Q: What is the target?

A: It is thymidylate kinase from Gammaproteobacteria, the enzyme that phosphorylates dTMP on the way to DNA synthesis. Every structure and binding outcome here is computed rather than measured.

Q: The target's sequence is: MQTRGRFITLEGGEGVGKSTNLGLVCDFLEARGIEVVRTREPGGTPRAEAIRELLLDPTPGEPLSGDAELLLVFAARAQHLELKIRPALERGAWVVCDRFTDATFAYQGGGRGIDAERIAMLETLVQQGLQPDLTLLLDMSVEAAQARVVARGGERDRFERERGEFFAAVRESYLQRARAAPQRFAIVDASRSLDAVGESIEQCLTQRLAAWT

The starting design, a 64-residue minibinder, is: MSEEEELEEFAEDLREFAKVKSEEGSKKGEEVLKEISEKYKDNEKLREILRQYAKLIRMIDDDD

Predicted complex (target, then binder):
């Protein structure tokens, strides 16, 4: 009430149950009387959603360059921060956001190979030091990740192999960021049952609420 | 088929992938993506564009 709200992000690869657990986080906080703004990136405001649509719309024969893609993602983030996230936090509301800059390091960085220093420059420019108070990283176990990476390769299976390598790079980039900021990240083993994942998240939130209040 | 016609058909195929992924989920989207990859198996330029587009779509539009 007298303090700025908390900024919580959910991160993770495909199939880790992010949408379901986003709802669980929001419900947990609302049950405790916290005003929650649920949002997503890229998006969250009319202009940020228009930028999302631009990213999604293919132009025949003209792929987005890596720089254009990166700049558009950060343009949407700048709009989202200024018009939705910062105002909510300033009034004491908590923001629960489906992906944020950690995803840009993971997907554009790890997955697409864009230099992390270029991403960090834009992070500094756009966020001006703002970071999530907590990032819930929904992570698959080593065995599940290894199954994806070691799928049988061959020329006819090249597409599946490249998909596996992409998600392995995304995962490794997320884990590197978590290791560099262990107080901000909470890694949740998404290979467990839905109930076990939910319990882990609720335990994490209980501990964090106690620390922040 | 002219190059322009092929490029327009390819863009329509990419929109179909994104639509199916959004409306029917990542599993169905990946099936469409694999079909597109096979359809253009003899055009490595378009297959590279497909791979880059898929990487972006996976970041934006993920599945529970």
């Amino acid at each position: 009430m007298q303090t700025r709200g908390r900024f919580i992000t959910l991160e993770g690869g495909e199939g880790v149950g992010k949408s379901t657990n986003l709802g669980l986080v929001c419900d947990f906080l609302e049950a405790r009387g916290i005003e929650v703004v649920r949002t997503r990136e890229p998006g969250g405001t009319p202009r940020a959603e228009a930028i999302r649509e631009l990213l999604l719309d293919p132009t025949p024969g003209e792929p987005l360059s890596g720089d254009a893609e990166l700049l558009l993602v950060f343009a949407a983030r700048a709009q989202h921060l200024e018009l939705k996230i910062r105002p909510a936090l300033e009034r004491g509301a908590w923001v629960v956001c489906d992906r944020f800059t950690d995803a840009t390091f993971a997907y554009q960085g790890g997955g697409r190979g864009i230099d992390a220093e270029r991403i960090a420059m834009l992070e500094t420019l756009v966020q001006q030091g703002l970071q999530p108070d907590l990032t819930l990283l929904l992570d698959m176990s080593v065995e599940a990740a290894q199954a994806r990476v070691v799928a049988r390769g061959g020329e006819r299976d090249r597409f599946e192999r490249e998909r596996g390598e992409f998600f392995a790079a995304v995962r490794e980039s997320y884990l590197q960021r978590a290791r560099a900021a262990p107080q901000r990240f909470a890694i949740v083993d998404a290979s467990r049952s839905l109930d076990a994942v939910g319990e882990s998240i609720e335990q994490c939130l209980t501990q964090r609420l106690a620390a922040w209040t | 088929m002219s190059e322009e016609e092929e490029l327009e058909e390819f863009a329509e195929d990419l929109r179909e992938f994104a639509k199916v992924k959004s409306e029917e989920g990542s599993k169905k989207g990946e099936e469409v993506l694999k079909e597109i990859s096979e359809k253009y198996k003899d055009n490595e330029k378009l297959r590279e564009i497909l791979r880059q587009y898929a990487k972006l779509i996976r970041m934006i539009d993920d599945d529970d």

Where does it sit?

A: The binder's third helix lies against target residues including L55, L56, R99, Y107 and F166, and its tail reaches target K18, S19 and T20. Its first helix meets the target loop around P58, and its second runs past target F159 and R163.

Q: Binder E44, in helix 3, forms a salt bridge with target R158. Is E44A predicted to bind less or more avidly than the starting design?

A: About equally avidly, so E44 stays. Alanine makes no lasting contact, which suggests the salt bridge contributes little.

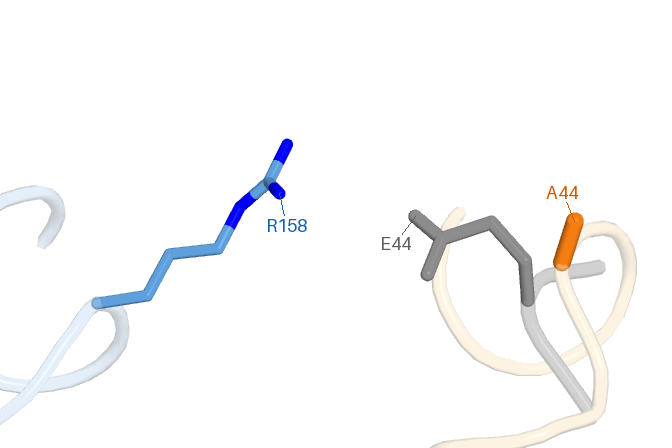
E44A beside target R158, with the old side chain gray, the new one orange and the target's residues blue. In every panel, a dashed line is a polar contact in that particular model; the discussion ignores those that don't recur across predictions.

Q: Binder E30, in helix 2, pairs with target R163 but lies near the target's acidic E14. Before I order E30R, does it hurt binding?

A: Yes, predicted binding suffers, and the mutation is dropped. Arginine bridges to target E14 but approaches target R152 and R163, whose repulsion probably outweighs the gain.

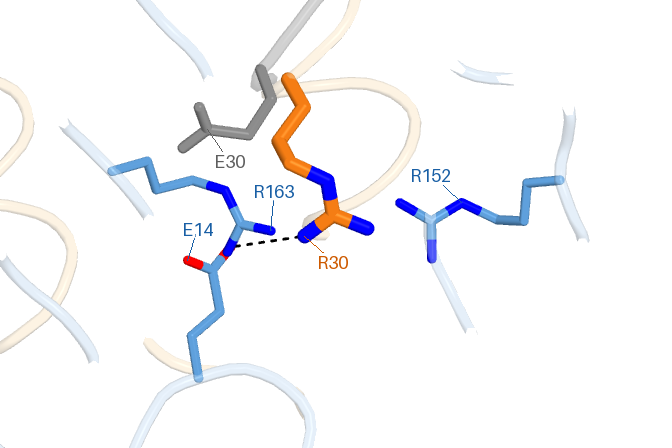
E30R with target E14, R152 and R163.

Q: Binder Y53, in helix 3, rests against target L56 and P58 and hydrogen-bonds to that leucine's backbone. Suppose someone swaps in Y53L. Is that an upgrade?

A: No, a large predicted downgrade, so tyrosine stays. Leucine holds only target P58. It is shorter and has no hydroxyl, and losing both contacts with target L56 is the likely cost.

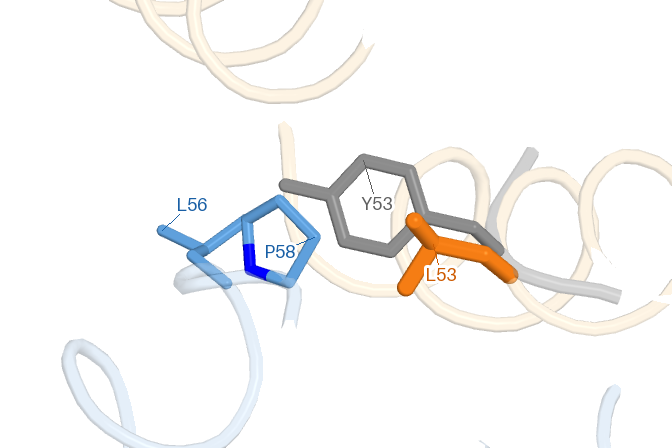
Y53L with target L56 and P58.

Q: Binder M59, late in helix 3, touches target Y107, and its backbone hydrogen-bonds to target R99. Should I expect M59F to leave binding intact, or change it?

A: Expect a change for the better, making this the best design so far. Phenylalanine keeps both contacts and adds target P42, V73, A103 and Q108. Its broad ring seems to fill this largely nonpolar pocket more fully.

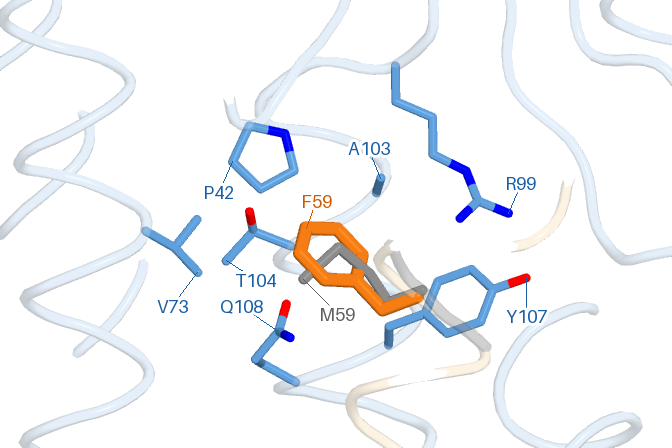
M59F among target P42, V73, R99, A103, Y107 and Q108.

Q: Binder I57, in the same helix, leans on target L56. Does I57T bind less or more avidly than the best design so far?

A: About equally, by prediction, and it is not kept. The smaller, more polar threonine only grazes target L56, so close packing here appears dispensable.

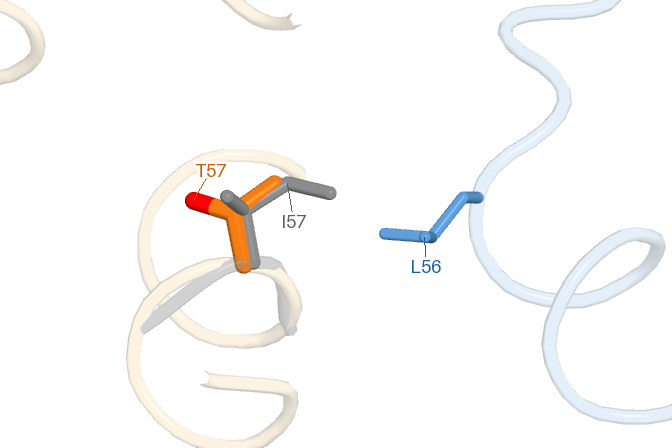
I57T beside target L56.

Q: Back at binder Y53, with its hold on target L56 and P58, does Y53I hurt binding?

A: Yes, modelled binding suffers, and tyrosine remains. Isoleucine, like leucine, touches only target P58. A nonpolar side chain apparently cannot replace the ring's reach and the hydroxyl's hydrogen bond.

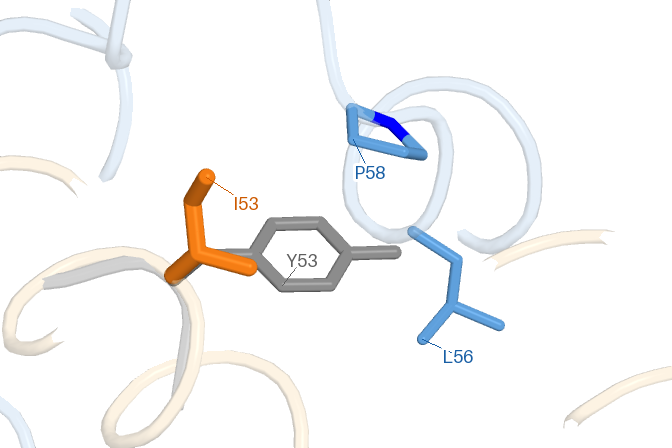
Y53I with target L56 and P58.

Q: Binder F59 occupies the pocket by target Y107, while its neighbour I60 contacts target P42, R52, L55 and L56. Would F59Y with I60M be an upgrade?

A: No, the prediction is more of a wash, and neither is adopted. Both new residues keep the same partners, probably because they resemble the old ones in size. Binder D62 loses its contact with target R99 at no evident net cost.

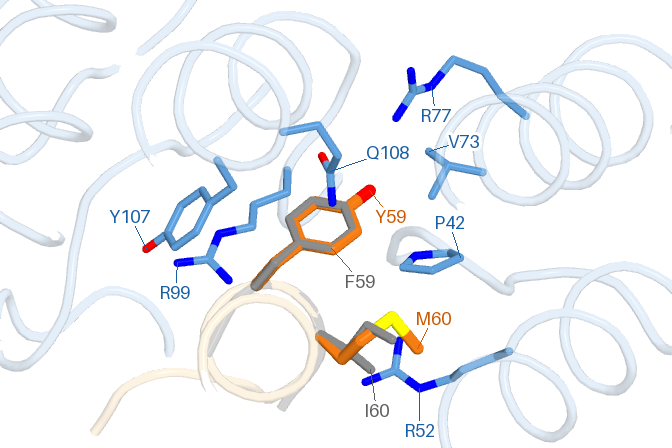
F59Y and I60M among target P42, R52, V73, R99 and Y107.

Q: Should I expect F59Y alone, in that same pocket, to change binding?

A: Expect it to stay intact, so F59 remains. Tyrosine meets the same target residues, suggesting that the ring does the work and the hydroxyl adds little.

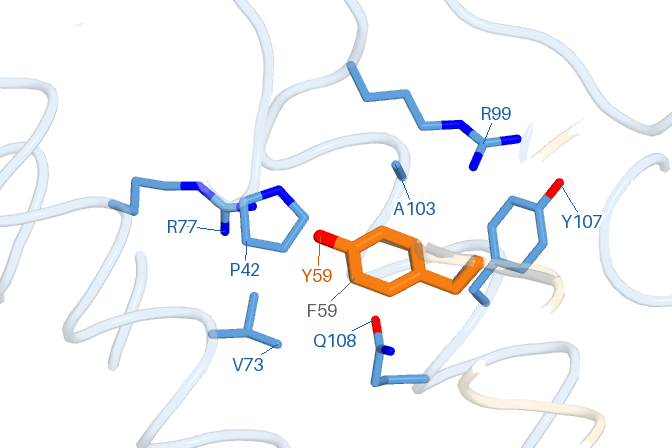
F59Y among target P42, V73, R77, A103 and Y107.

Q: In the binder's tail, D61 brushes target R52, and D62 forms salt bridges with target K18 and R99. Does D61V with D62S bind less or more avidly?

A: More avidly, as modelled, and both join the best design so far. Valine lightly touches target R52 and L56, while serine hydrogen-bonds to target K18 and D98. Removing a negative charge near that aspartate may help, but this step cannot assign credit to either mutation.

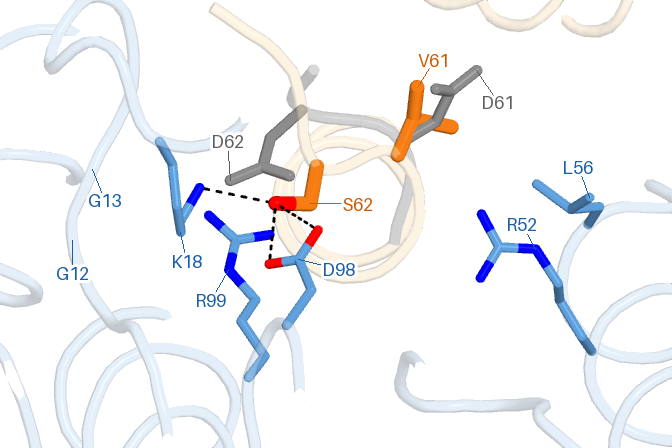
D61V and D62S with target K18, R52, L56, D98 and R99.

Q: Binder E30 still pairs with target R163, and binder V61 skims target R52 and L56. Before E30A with V61N goes on the order sheet, does it hurt binding?

A: Yes, predicted binding suffers, and both are discarded. Alanine has no stable partner, whereas asparagine keeps valine's light contacts. The lost salt bridge is a plausible cause, though neither mutation is seen alone.

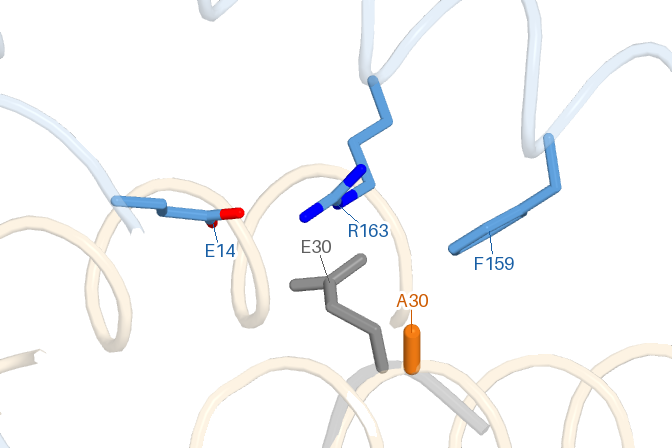
E30A with target E14, F159 and R163.

Q: Binder L56, in helix 3, nestles against target L55 and E69. Suppose someone swaps in L56V. Is that an upgrade?

A: No, a computed downgrade, so leucine stays. Valine only just reaches target L55, E69 and R112. Being shorter, it probably leaves a gap.

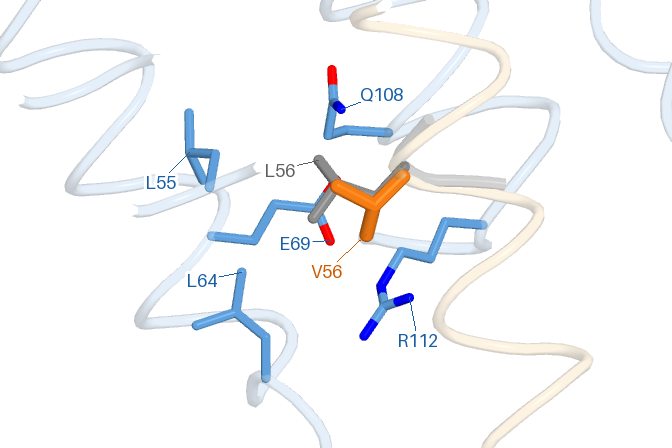
Binder L56V among target L55, L64, E69, Q108 and R112.

Q: Binder I57 still sits against target L56. Should I expect I57V to leave binding intact, or change it?

A: Predicted binding stays intact, and isoleucine is retained. Valine makes only a glancing contact with that leucine, as threonine does, again suggesting a tolerant position.

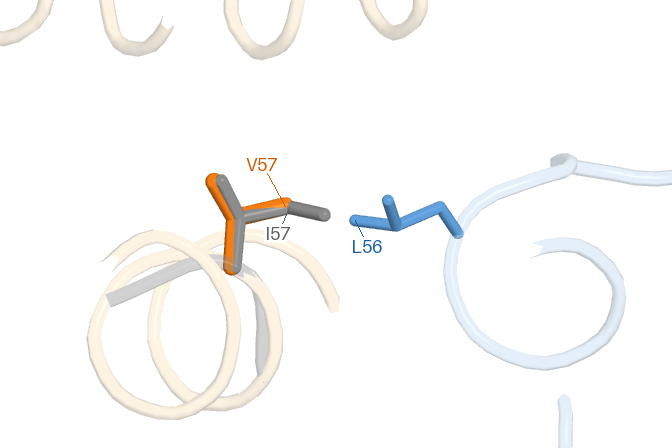
I57V beside target L56.

Q: The binder's terminal D64 touches target G17 and S19 and hydrogen-bonds to the backbone of target S19 and T20. Does D64H bind less or more avidly?

A: About equally, by prediction, so aspartate stays. Histidine keeps just a faint touch on target S19. The contacts do not explain why losing those hydrogen bonds costs so little.

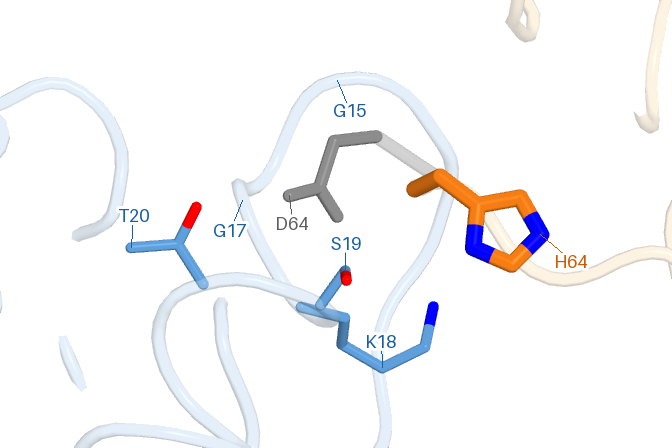
D64H with target G15, G17, K18, S19 and T20.

Q: Binder E8, in helix 1, lies against target P60. Before I order E8D, does it hurt binding?

A: No, it is predicted to be essentially neutral, and is not carried forward. The shorter aspartate loses steady contact, but binder L7, F10 and I49 now meet target P60, perhaps compensating.

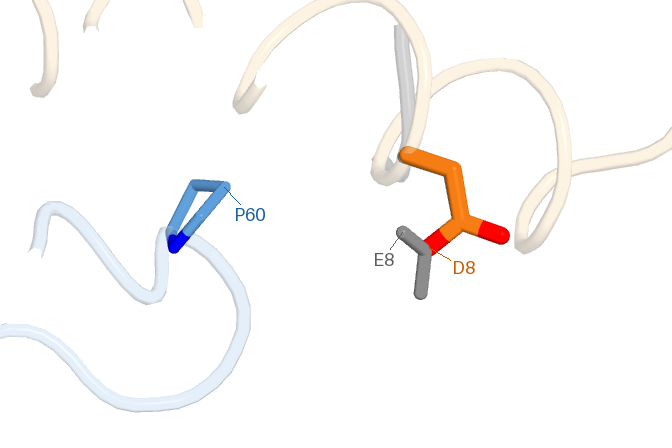
E8D beside target P60.

Q: Binder S37, in helix 2, hydrogen-bonds to target E155, and binder F59 fills the pocket by target Y107. Would S37A with F59V be an upgrade?

A: No, a predicted downgrade, and neither is kept. Alanine settles against target F159. Valine retains target R99 and Y107 but loses P42, V73, A103 and Q108. The emptier pocket is the likelier cause, given the other variants at binder position 59, though S37A may contribute.

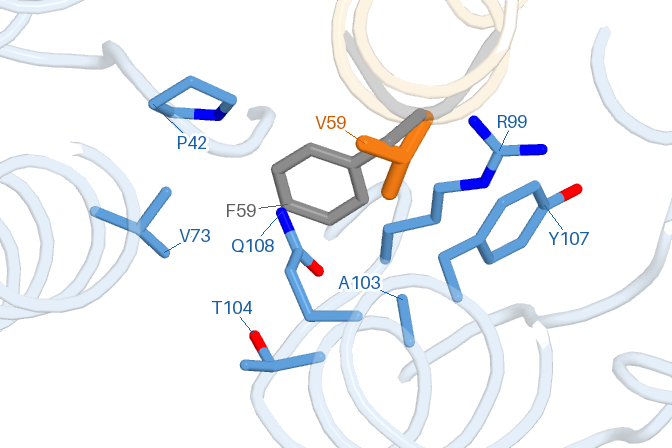
F59V among target P42, V73, R99, A103, Y107 and Q108.

Q: Binder K55, in helix 3, lies along target R112 and F166. Should I expect K55V to leave binding intact, or change it?

A: Expect it to stay intact, with lysine remaining in the design. Valine keeps both partners and adds target Y107, so packing may matter more here than charge.

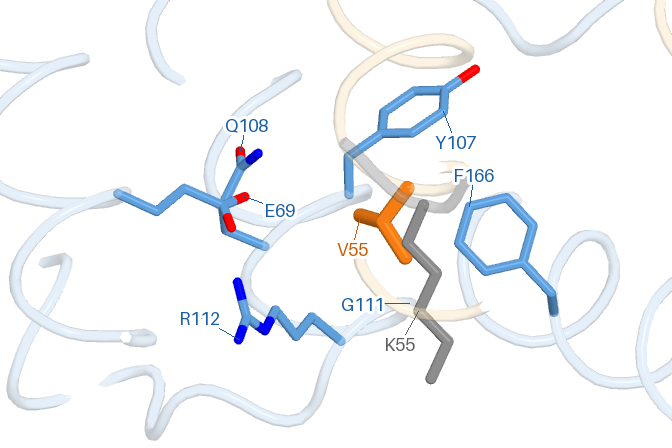
K55V with target Y107, G111, R112 and F166.

Q: Binder R51, also in helix 3, forms a salt bridge with target E162 but sits near the target's positive R158. Does R51K bind less or more avidly than the best design so far?

A: More avidly, by prediction, and it is kept. Lysine preserves the bridge, fits against target E162 and no longer crowds target R158. Keeping the attraction while easing the repulsion probably explains the gain.

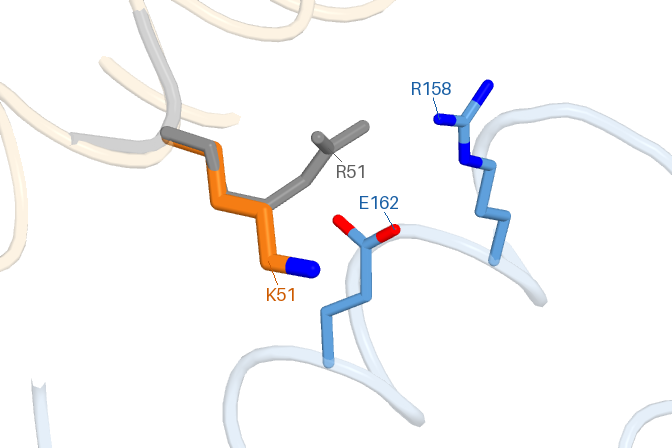
R51K with target R158 and E162.

Q: Which design is best overall?

A: The one carrying R51K, M59F, D61V and D62S. It is predicted to bind far better than the start, with a confidently modelled interface.

Its sequence is: MSEEEELEEFAEDLREFAKVKSEEGSKKGEEVLKEISEKYKDNEKLREILKQYAKLIRFIVSDD

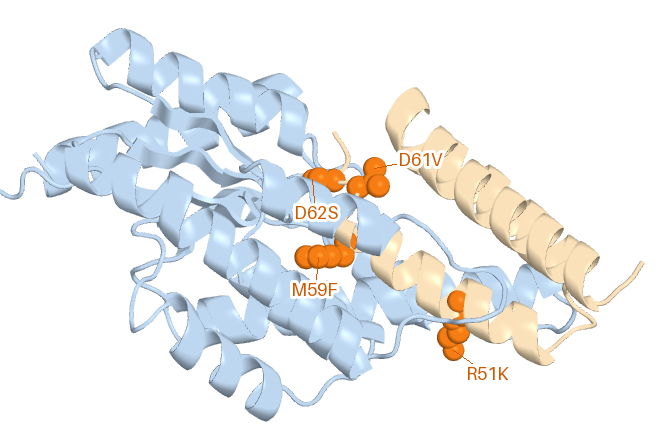
The final complex, with the target pale blue, the binder pale orange and side chains that differ from the start as orange spheres.

Q: What does this target want from a binder?

A: The predictions favor an interface built around the binder's third helix. They call for an aromatic ring at 59 to fill the pocket lined by target P42, V73, A103 and Y107, tyrosine at 53 to reach the backbone of target L56, and leucine at 56 to meet target L55 and E69.

Around that core, they favor charges suited to all their neighbours: lysine at binder 51 for target E162, and glutamate at binder 30 for target R163. In the tail, valine and serine at 61 and 62 are together preferred over two aspartates. Binder positions 8, 44, 55, 57 and 64 tolerate the substitutions tried, as does 60 alongside F59Y.

The predictions argue against aliphatic replacements at binder 53, a shorter side chain at 56 and probably at 59, and a positive charge at 30 beside the target's arginines.